A protein surface that mixes charged and hydrophobic groups poses a double problem. A partner must cover the nonpolar patches while supplying hydrogen bonds to the polar groups it shields from water. Here the surface belongs to a bacterial glutaredoxin family protein, and the partner is an antibody Fv.

Target: MWSGDRSASRRSRGSSITNGAGSITGNPRHQVVLYTREGCSLCRTAKAAILAVRRQVAFEFREIDIGWSGELYEEHKHDIPVVEIDGKRAFKHRVDPAVLKERLR

Starting antibody: VH: QVQLPESGPRLVKPSETLSLTCSVSGESINNRWNFWTWIRQHPGKGLEWIGNIHYKGSAKYSPSLKTRLTISIDTSKNQFYLRLNSATAADTAVYYCARIQPIVSTGGTSLRRTIVWGQGTTVTVSS VL: DIVMTQSPLSLPVTPGEPASISCRSSQSLLTSNGNDMLDWYLQKPGQSPQLLIYLASNRESGVPDRFSGSGSGTYFTLKISRVEAEDVGVYYCMQIKMGPITFGQGTKVEIK

Predicted structure:
């Protein structure tokens, strides 16, 4: 019989790592959020860039479908792909992997 | 971890307003991608989505309840609310709050859950 | 809205035997990332729904390996390889591809 625990969320853990795998200040890992939509070729390109950086730098990554609701769609429809780092907009339309990597230091 | 306890009167008289509060802990309710949701379940019946509210106060409602239902949010209290006017015995149910995130995926990472449920509270509408 | 249809709605089972529940959606739940946005829940008597399978085929932590999910697009199956007494309850499929989230009608599994 399995547990009845219904907690669905997982949080990043704070860490200190010498090999570029997150925050060196002891804070939780950075959170990177990509706002995307079905059929968006720029969004696929941005995702590929983010995943390439993720092989080198540890961070939490979430991909949010703006097609979910009208509110998300209207907020982002002209700017996707939009990338946020720790809740602040960092990129729109294109993601430069070198710049992303630098901002995750 | 996020927790979503529901609270409010467990007995409501017919014609009165059914009012519930969902208190969010472990996360700020003021997030751009969270959809704060009410779901109910009548005795012996299936799950029914009632409505949701985005943190900016934009609400969506089930068509069957739209004329009687208000969902609201108070970001300063980290709470969201259900008000169902003109209650009848047909509104007797277990009411759940939930958090829904429209997360699609991460590449090579384990998939994240997109919904967190409250424990549910039983509301009976009876004289 | 995406309509979810479960079959059967009632499933009396004998312990030790396999069980299968199907779920059909009115629209494809498959995303361009290759994920099917379909979850399976079990609601045991007197309890809140609990997640069994996410994204069509991934078992949630702590769920026994006798539970498996399969399918893609518009048709999905939950299988229990050998039903146990504690598996009784109502099983729901739920789509989370787009709001509003919608549920199948539920399949009541009970020991006959």
């Amino acid at each position: 019989m399995w547990s009845g625990d219904r907690s669905a969320s997982r949080r990043s853990r704070g860490s200190s790592i010498t090999n570029g795998a997150g925050s060196i200040t002891g804070n939780p890992r950075h959170q990177v959020v990509l706002y995307t939509r079905e059929g968006c070729s720029l969004c696929r390109t941005a995702k590929a860039a983010i995943l390439a950086v993720r092989r080198q730098v540890a961070f939490e990554f979430r991909e949010i479908d703006i097609g979910w609701s009208g509110e998300l769609y209207e907020e982002h429809k002209h700017d996707i792909p939009v990338v946020e780092i720790d809740g602040k907009r960092a990129f729109k339309h294109r993601v430069d992997p070198a710049v992303l990597k630098e901002r995750l230091r | 971890q996020v927790q979503l306890p529901e609270s409010g009167p467990r007995l409501v008289k017919p014609s009165e307003t059914l009012s519930l509060t969902c208190s969010v802990s472990g996360e700020s309710i003021n997030n751009r991608w969270n959809f704060w949701t009410w779901i109910r379940q009548h005795p012996g019946k299936g799950l029914e989505w009632i409505g949701n509210i985005h943190y900016k106060g934009s609400a969506k409602y089930s068509p069957s309840l739209k004329t009687r239902l208000t969902i609201s949010i108070d970001t300063s209290k980290n709470q969201f609310y259900l008000r169902l006017n003109s209650a009848t015995a047909a509104d007797t149910a277990v009411y759940y709050c939930a958090r829904i995130q429209p997360i699609v995926s991460t590449g090579g990472t384990s998939l994240r859950r997109t919904i967190v449920w409250g424990q549910g509270t039983t509301v009976t509408v009876s004289s | 809205d995406i309509v979810m249809t479960q079959s059967p709605l009632s499933l009396p089972v004998t312990p030790g035997e396999p069980a299968s529940i199907s779920c059909r959606s009115s629209q494809s739940l498959l995303t361009s990332n290759g994920n099917d946005m379909l979850d399976w829940y079990l609601q045991k008597p007197g309890q809140s729904p609990q997640l069994l399978i996410y994204l069509a085929s991934n078992r949630e932590s702590g769920v026994p390996d006798r539970f498996s999910g399969s399918g893609s697009g518009t048709y999905f199956t939950l299988k229990i390889s050998r039903v146990e007494a504690e598996d009784v309850g109502v099983y729901y499929c739920m789509q989370i591809k787009m709001g509003p989230i919608t549920f199948g009608q539920g399949t009541k599994v009970e020991i006959k």

Every structure and effect described here is a computed prediction, unverified by experiment. Numbering is sequential along each chain, and residues without a chain label belong to the target.

Initially, heavy-chain CDR3 pairs backbone to backbone with Glu63 and Asp65, both antibody chains surround Trp68, and the light-chain framework meets Met1 and Trp2. Each step is compared with the reference, the best design so far.

## Step 1: Two tyrosines

Variant heavy-chain p.His54Tyr + p.Thr106Tyr, modelled against the target, shows a gain in affinity. Both original side chains only graze the surface. In CDR2, heavy-chain Tyr54 lies against Glu71 and Leu72 and hydrogen-bonds to Glu75. In CDR3, heavy-chain Tyr106 covers Phe61 and Glu63, hydrogen-bonds to Lys47 and Glu63, and uses its backbone to bond with Arg54 and the Phe61 backbone.

A ring tipped with a hydroxyl plausibly suits such mixed surfaces, though the two contributions cannot be separated. The pair becomes the reference.

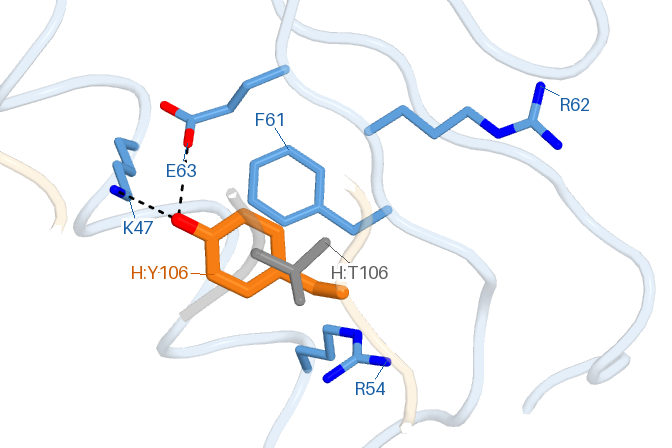
Heavy-chain p.Thr106Tyr beside Lys47, Phe61 and Glu63, with the old side chain gray, the new one orange and target residues blue. Throughout, dashed lines are the polar contacts of just the one model drawn; the text goes by what most predictions agree on, which may be fewer bonds.

## Step 2: Exchanging rings

The predicted status of heavy-chain p.Tyr54Ile + light-chain p.Gly99Phe is diminished affinity. The isoleucine keeps Glu71 but loses Leu72 and Glu75. The phenylalanine, in light-chain CDR3, rests on Trp68 but gives up glycine's backbone hydrogen bond to it. Either loss could outweigh the added ring contact.

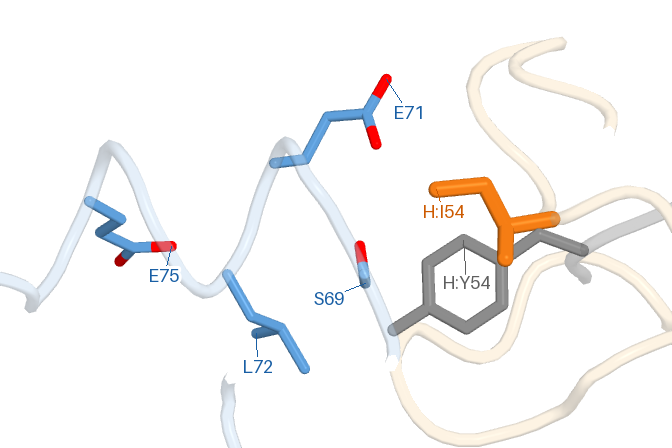
Heavy-chain p.Tyr54Ile near Glu71, Leu72 and Glu75.

## Step 3: A hydroxyl and a branched chain

Predicted binding with heavy-chain p.Tyr54Phe + light-chain p.Ile96Gly worsens. Phenylalanine still covers Glu71 and Leu72 but has no hydroxyl for Glu75. The glycine, in CDR3, preserves a backbone bond to Trp68 while removing hydrophobic bulk beside it. The cost cannot be assigned to either alone.

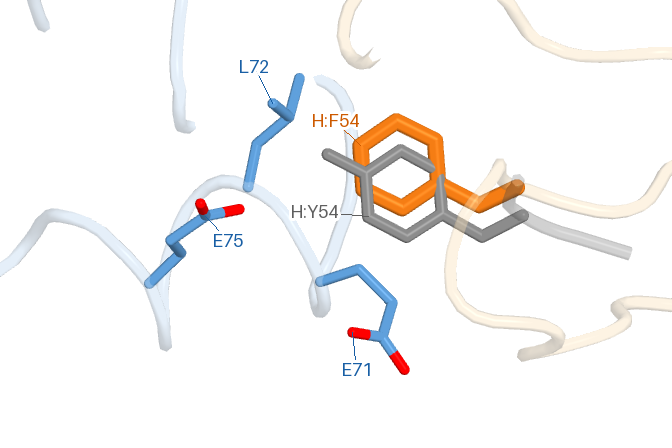
Heavy-chain p.Tyr54Phe near Glu71, Leu72 and Glu75.

## Step 4: An acid in light-chain CDR2

Variant light-chain p.Glu60Ala shows essentially no change in computed affinity. Neither side chain makes lasting contact with the target, so this charge appears dispensable. The reference stays as it is.

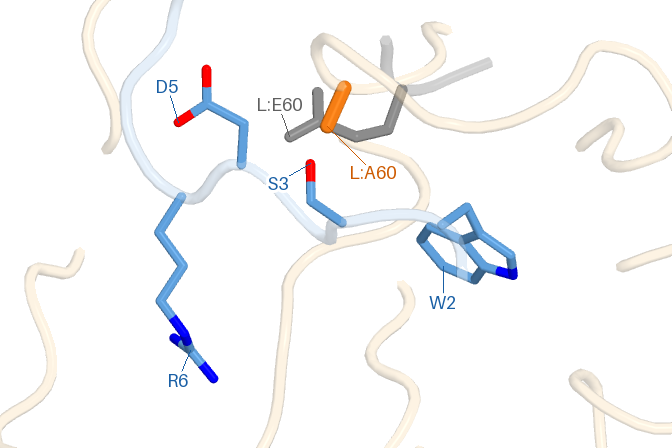
Light-chain p.Glu60Ala with Trp2, Asp5 and Arg6.

## Step 5: A methionine in light-chain CDR3

With light-chain p.Met98Ile, predicted affinity is retained at about the reference level. Both side chains merely brush Trp68, which may explain why their shapes matter little. The mutation is not kept.

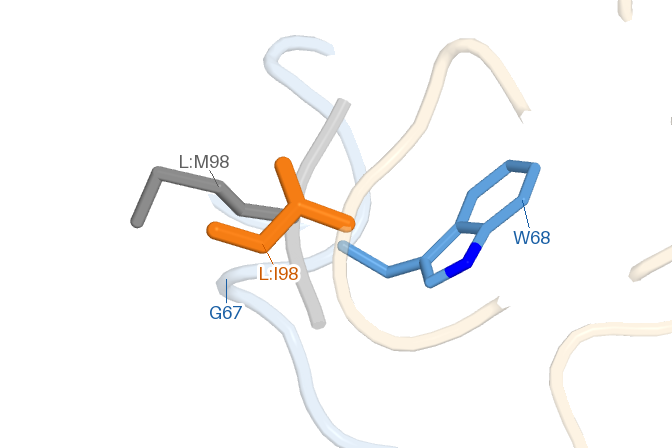
Light-chain p.Met98Ile near Gly67 and Trp68.

## Step 6: Polar groups in heavy-chain CDR3

Modelled binding with heavy-chain p.Ile103Gln + p.Tyr106Asp worsens. Glutamine keeps isoleucine's contact with Arg62 but loses Ile64. Aspartate only skims Arg54 and Phe61, forfeiting the tyrosine's packing and hydrogen bonds. A short acid seems a poor substitute for a ring beside Glu63, although the glutamine may share the cost.

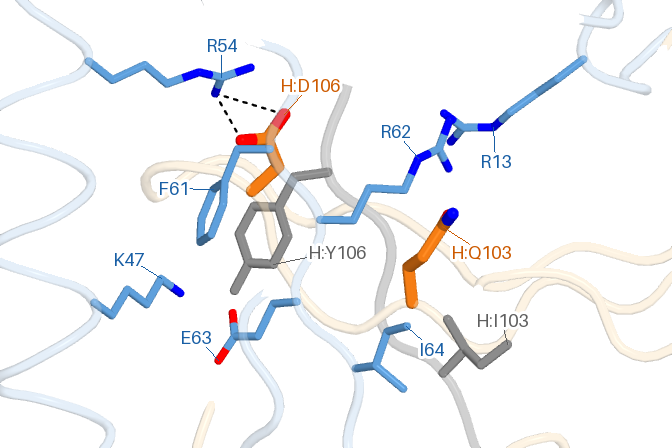
Heavy-chain p.Ile103Gln + p.Tyr106Asp with Lys47, Phe61, Arg62, Glu63 and Ile64.

## Step 7: Longer polar side chains

Variant heavy-chain p.Ser105Arg + light-chain p.Asn33Gln brings a predicted gain in affinity. In light-chain CDR1, the asparagine had hydrogen-bonded to Glu63. Glutamine, one methylene longer, fits against Thr36, Cys43 and Glu63 and bonds to the Arg44 backbone, while its own backbone bonds to Lys47. The arginine replaces a serine that hardly touched the target, and puts positive charge near Arg62, normally a liability.

Glutamine's reach is the more plausible benefit, but it is not tested alone. The antibody also shifts, and heavy-chain Tyr54 gains Ser69 while losing its bond to Glu75. Both mutations enter the reference.

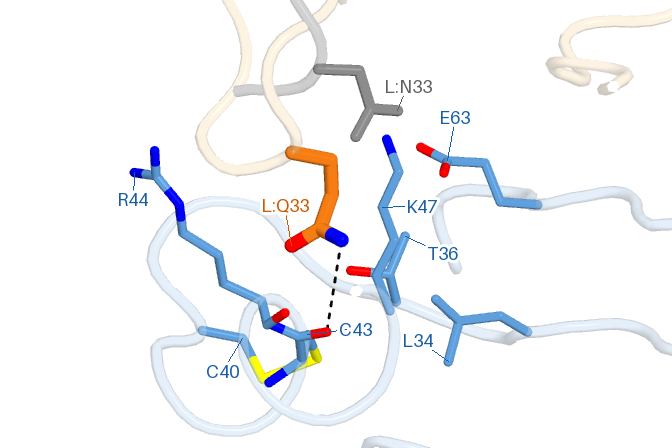
Light-chain p.Asn33Gln among Thr36, Cys43, Arg44, Lys47 and Glu63.

## Step 8: An acid in heavy-chain CDR3

For heavy-chain p.Thr114Asp, computed affinity is diminished relative to the reference. Neither residue steadily touches the target. The binding geometry shifts, but the contacts do not explain the loss.

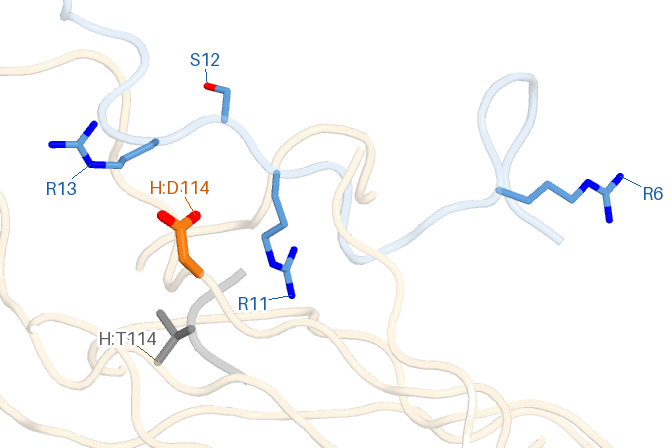
Heavy-chain p.Thr114Asp with Arg6, Arg11 and Arg13.

## Step 9: Bulk in two heavy-chain loops

Predicted binding with heavy-chain p.Ser58Thr + p.Val104Tyr worsens sharply. In CDR2, threonine touches Glu71 without the hydrogen bonds serine made. The tyrosine only reproduces valine's packing and backbone pairing with Glu63. As the antibody shifts, light-chain Gln33 leaves Thr36 and Cys43, suggesting that extra bulk at one or both positions disturbs the wider fit.

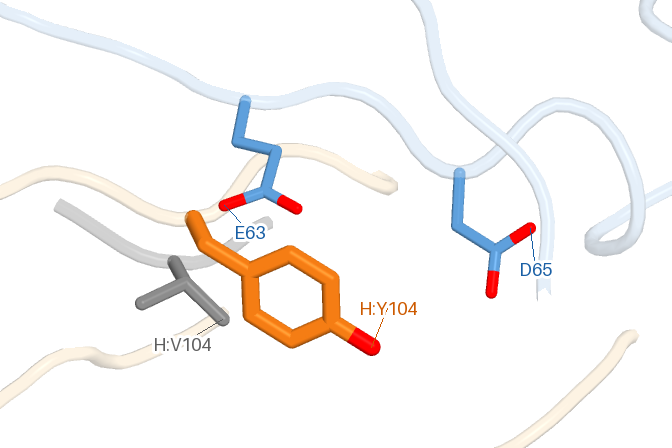
Heavy-chain p.Val104Tyr beside Glu63 and Asp65.

## Step 10: An imidazole in light-chain CDR1

Variant light-chain p.Asn35His shows a large loss in modelled affinity. Asparagine hydrogen-bonds to Glu63, whereas histidine bonds to Lys47, and several light-chain framework contacts with Trp2 disappear. The compact amide probably fits this charged junction better than a rigid ring does.

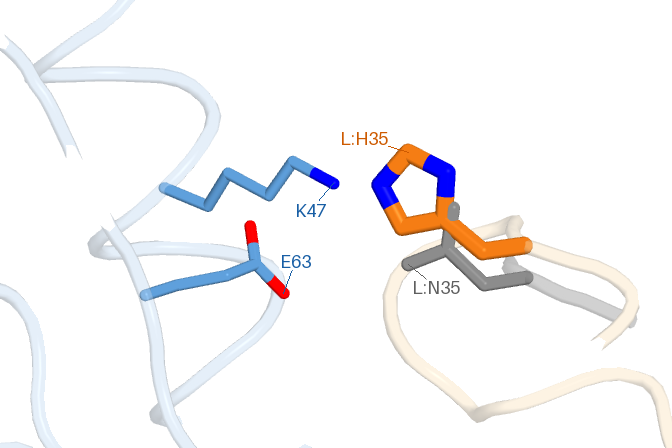
Light-chain p.Asn35His near Lys47 and Glu63.

## Step 11: Lysine with histidine

The predicted status of heavy-chain p.Arg32Lys + light-chain p.Asn35His is diminished affinity. In heavy-chain CDR1, lysine preserves arginine's hydrogen bond to Tyr35 and salt bridge with Glu84. Histidine again trades Glu63 for Lys47 and is the likelier cause. The loss is milder than with histidine alone, and this time the Trp2 contacts survive.

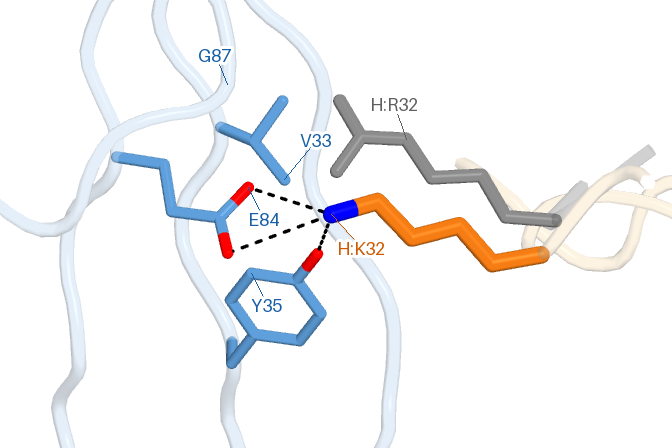
Heavy-chain p.Arg32Lys near Tyr35 and Glu84.

## Step 12: A framework tyrosine

Computed binding with light-chain p.Tyr54Gln worsens. Neither residue holds a target contact, yet the antibody moves and light-chain Lys97 leaves Glu38. The ring may support neighboring loops, but direct contacts offer no explanation.

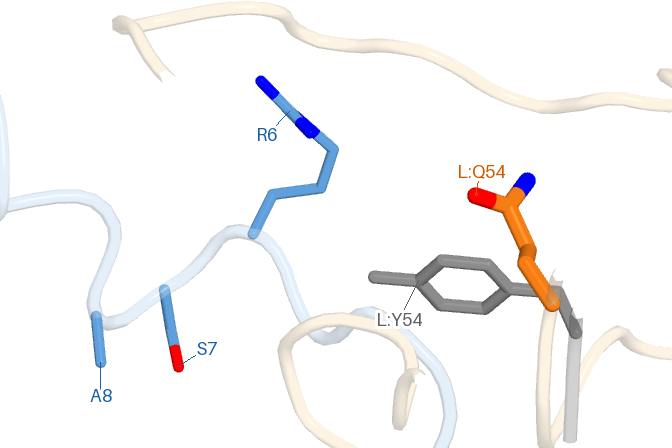
Light-chain p.Tyr54Gln with Arg6, Ser7 and Ala8.

## Step 13: Histidine with serine

Variant light-chain p.Asn35His + p.Ile96Ser gives a large predicted loss in affinity. Histidine now bonds to Lys47 as well as Glu63, but serine scarcely reaches Trp68, against which isoleucine packed. Heavy-chain Ser58 also loses a bond to Glu71. Keeping the Glu63 bond is evidently not enough for this pair.

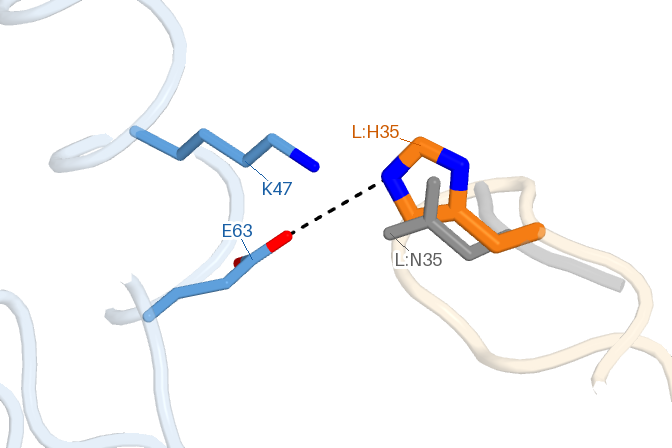
Light-chain p.Asn35His with Lys47 and Glu63.

## Step 14: The proline in heavy-chain CDR3

With heavy-chain p.Pro102Leu, modelled affinity is greatly diminished. Leucine keeps proline's contact with Trp68 and adds Ile64, but heavy-chain Ser58 loses a bond to Glu71 and light-chain Ser32 its bond to the Gly39 backbone. Proline restricts backbone rotation, and the resulting loop shape may be worth more than additional hydrophobic contact.

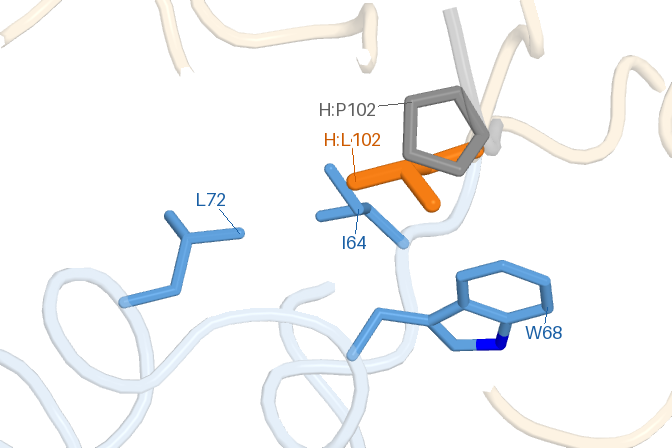
Heavy-chain p.Pro102Leu near Ile64, Trp68 and Leu72.

## Step 15: A methyl group beside Ile64

Predicted binding with heavy-chain p.Ile103Ala improves. Alanine still touches Ile64, and heavy-chain Arg105 now lies against Arg62. A small nonpolar group may let the loop settle while keeping the contact that glutamine lost in step 6. The mutation joins the reference.

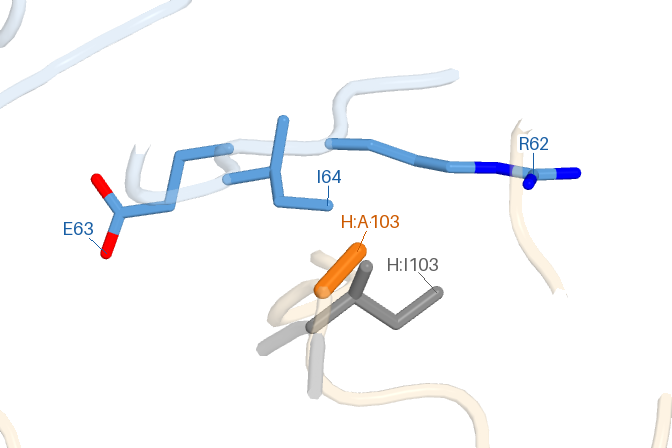
Heavy-chain p.Ile103Ala beside Arg62, Glu63 and Ile64.

## Step 16: Two aliphatic residues

Variant heavy-chain p.Pro102Leu + p.Arg113Ile shows a large loss in computed affinity. Leucine again touches Ile64 and Trp68, and isoleucine reaches Trp68 where arginine had no stable contact. However, heavy-chain Trp33 loses Ile64 and heavy-chain Tyr54 loses Ser69. As in step 14, added packing seems unable to compensate for removing proline.

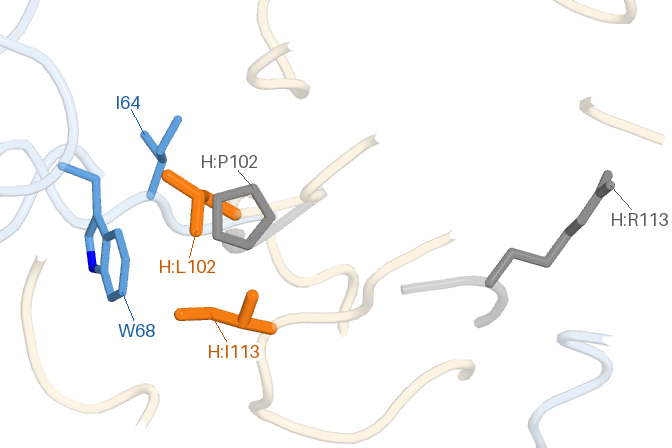
Heavy-chain p.Pro102Leu + p.Arg113Ile near Ile64 and Trp68.

## Step 17: A serine beside Trp68

For light-chain p.Ile96Ser, predicted affinity is greatly diminished. Packing against Trp68 dwindles to a glancing touch. Light-chain Gln33 also loses Thr36 and Cys43, and light-chain Asn35 its bond to Glu63. This single mutation suggests that hydrophobic bulk here steadies the wider interface, consistent with steps 3 and 13.

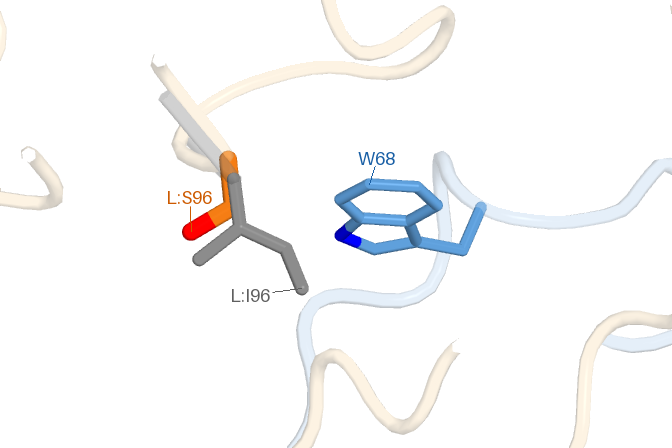
Light-chain p.Ile96Ser beside Trp68.

## The resulting antibody

The best design is that of step 15, combining heavy-chain p.His54Tyr + p.Ile103Ala + p.Ser105Arg + p.Thr106Tyr with light-chain p.Asn33Gln. It is predicted to bind far better than the starting antibody, with a confidently modelled interface.

Final antibody: VH: QVQLPESGPRLVKPSETLSLTCSVSGESINNRWNFWTWIRQHPGKGLEWIGNIYYKGSAKYSPSLKTRLTISIDTSKNQFYLRLNSATAADTAVYYCARIQPAVRYGGTSLRRTIVWGQGTTVTVSS VL: DIVMTQSPLSLPVTPGEPASISCRSSQSLLTSQGNDMLDWYLQKPGQSPQLLIYLASNRESGVPDRFSGSGSGTYFTLKISRVEAEDVGVYYCMQIKMGPITFGQGTKVEIK

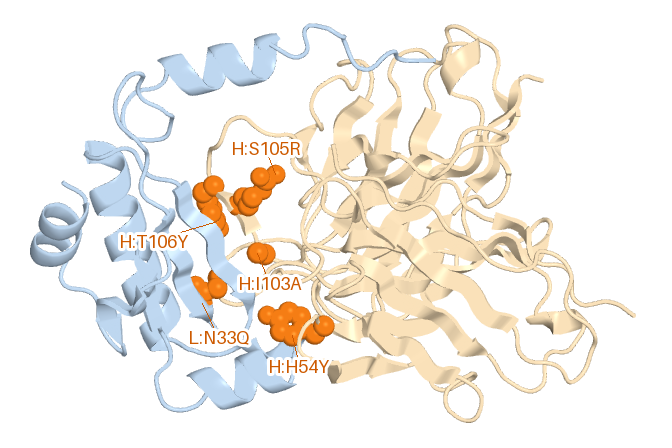
The final complex, with the target pale blue, the antibody pale orange and side chains that differ from the start as orange spheres.

## What the target asks of a binder

Around Trp68, the predictions favor a nonpolar enclosure formed by heavy-chain Phe35 and Pro102 and light-chain Ile96 and Ile101. Along the strand from Phe61 to Ile64, they favor backbone pairing through heavy-chain Val104 and Tyr106, with a small alanine at heavy-chain position 103.

The mixed surfaces appear to suit side chains that both pack and hydrogen-bond: heavy-chain Tyr106 by Lys47 and Glu63, light-chain Gln33 by Thr36 and Cys43, and heavy-chain Tyr54 by Glu71 and Leu72. These preferences rest on paired mutations. Compact polar residues, light-chain Asn35 and heavy-chain Ser58, serve Glu63 and Glu71 respectively. At the margins, heavy-chain Trp33 covers Val33 and Ile64, a basic residue at heavy-chain position 32 meets Glu84, and the light-chain framework cradles Trp2.

The predictions disfavor shrinking light-chain Ile96, putting histidine at light-chain position 35, replacing heavy-chain Pro102 with leucine, and enlarging heavy-chain positions 58 and 104 together. They also favor keeping heavy-chain Thr114 and light-chain Tyr54, although neither steadily touches the target.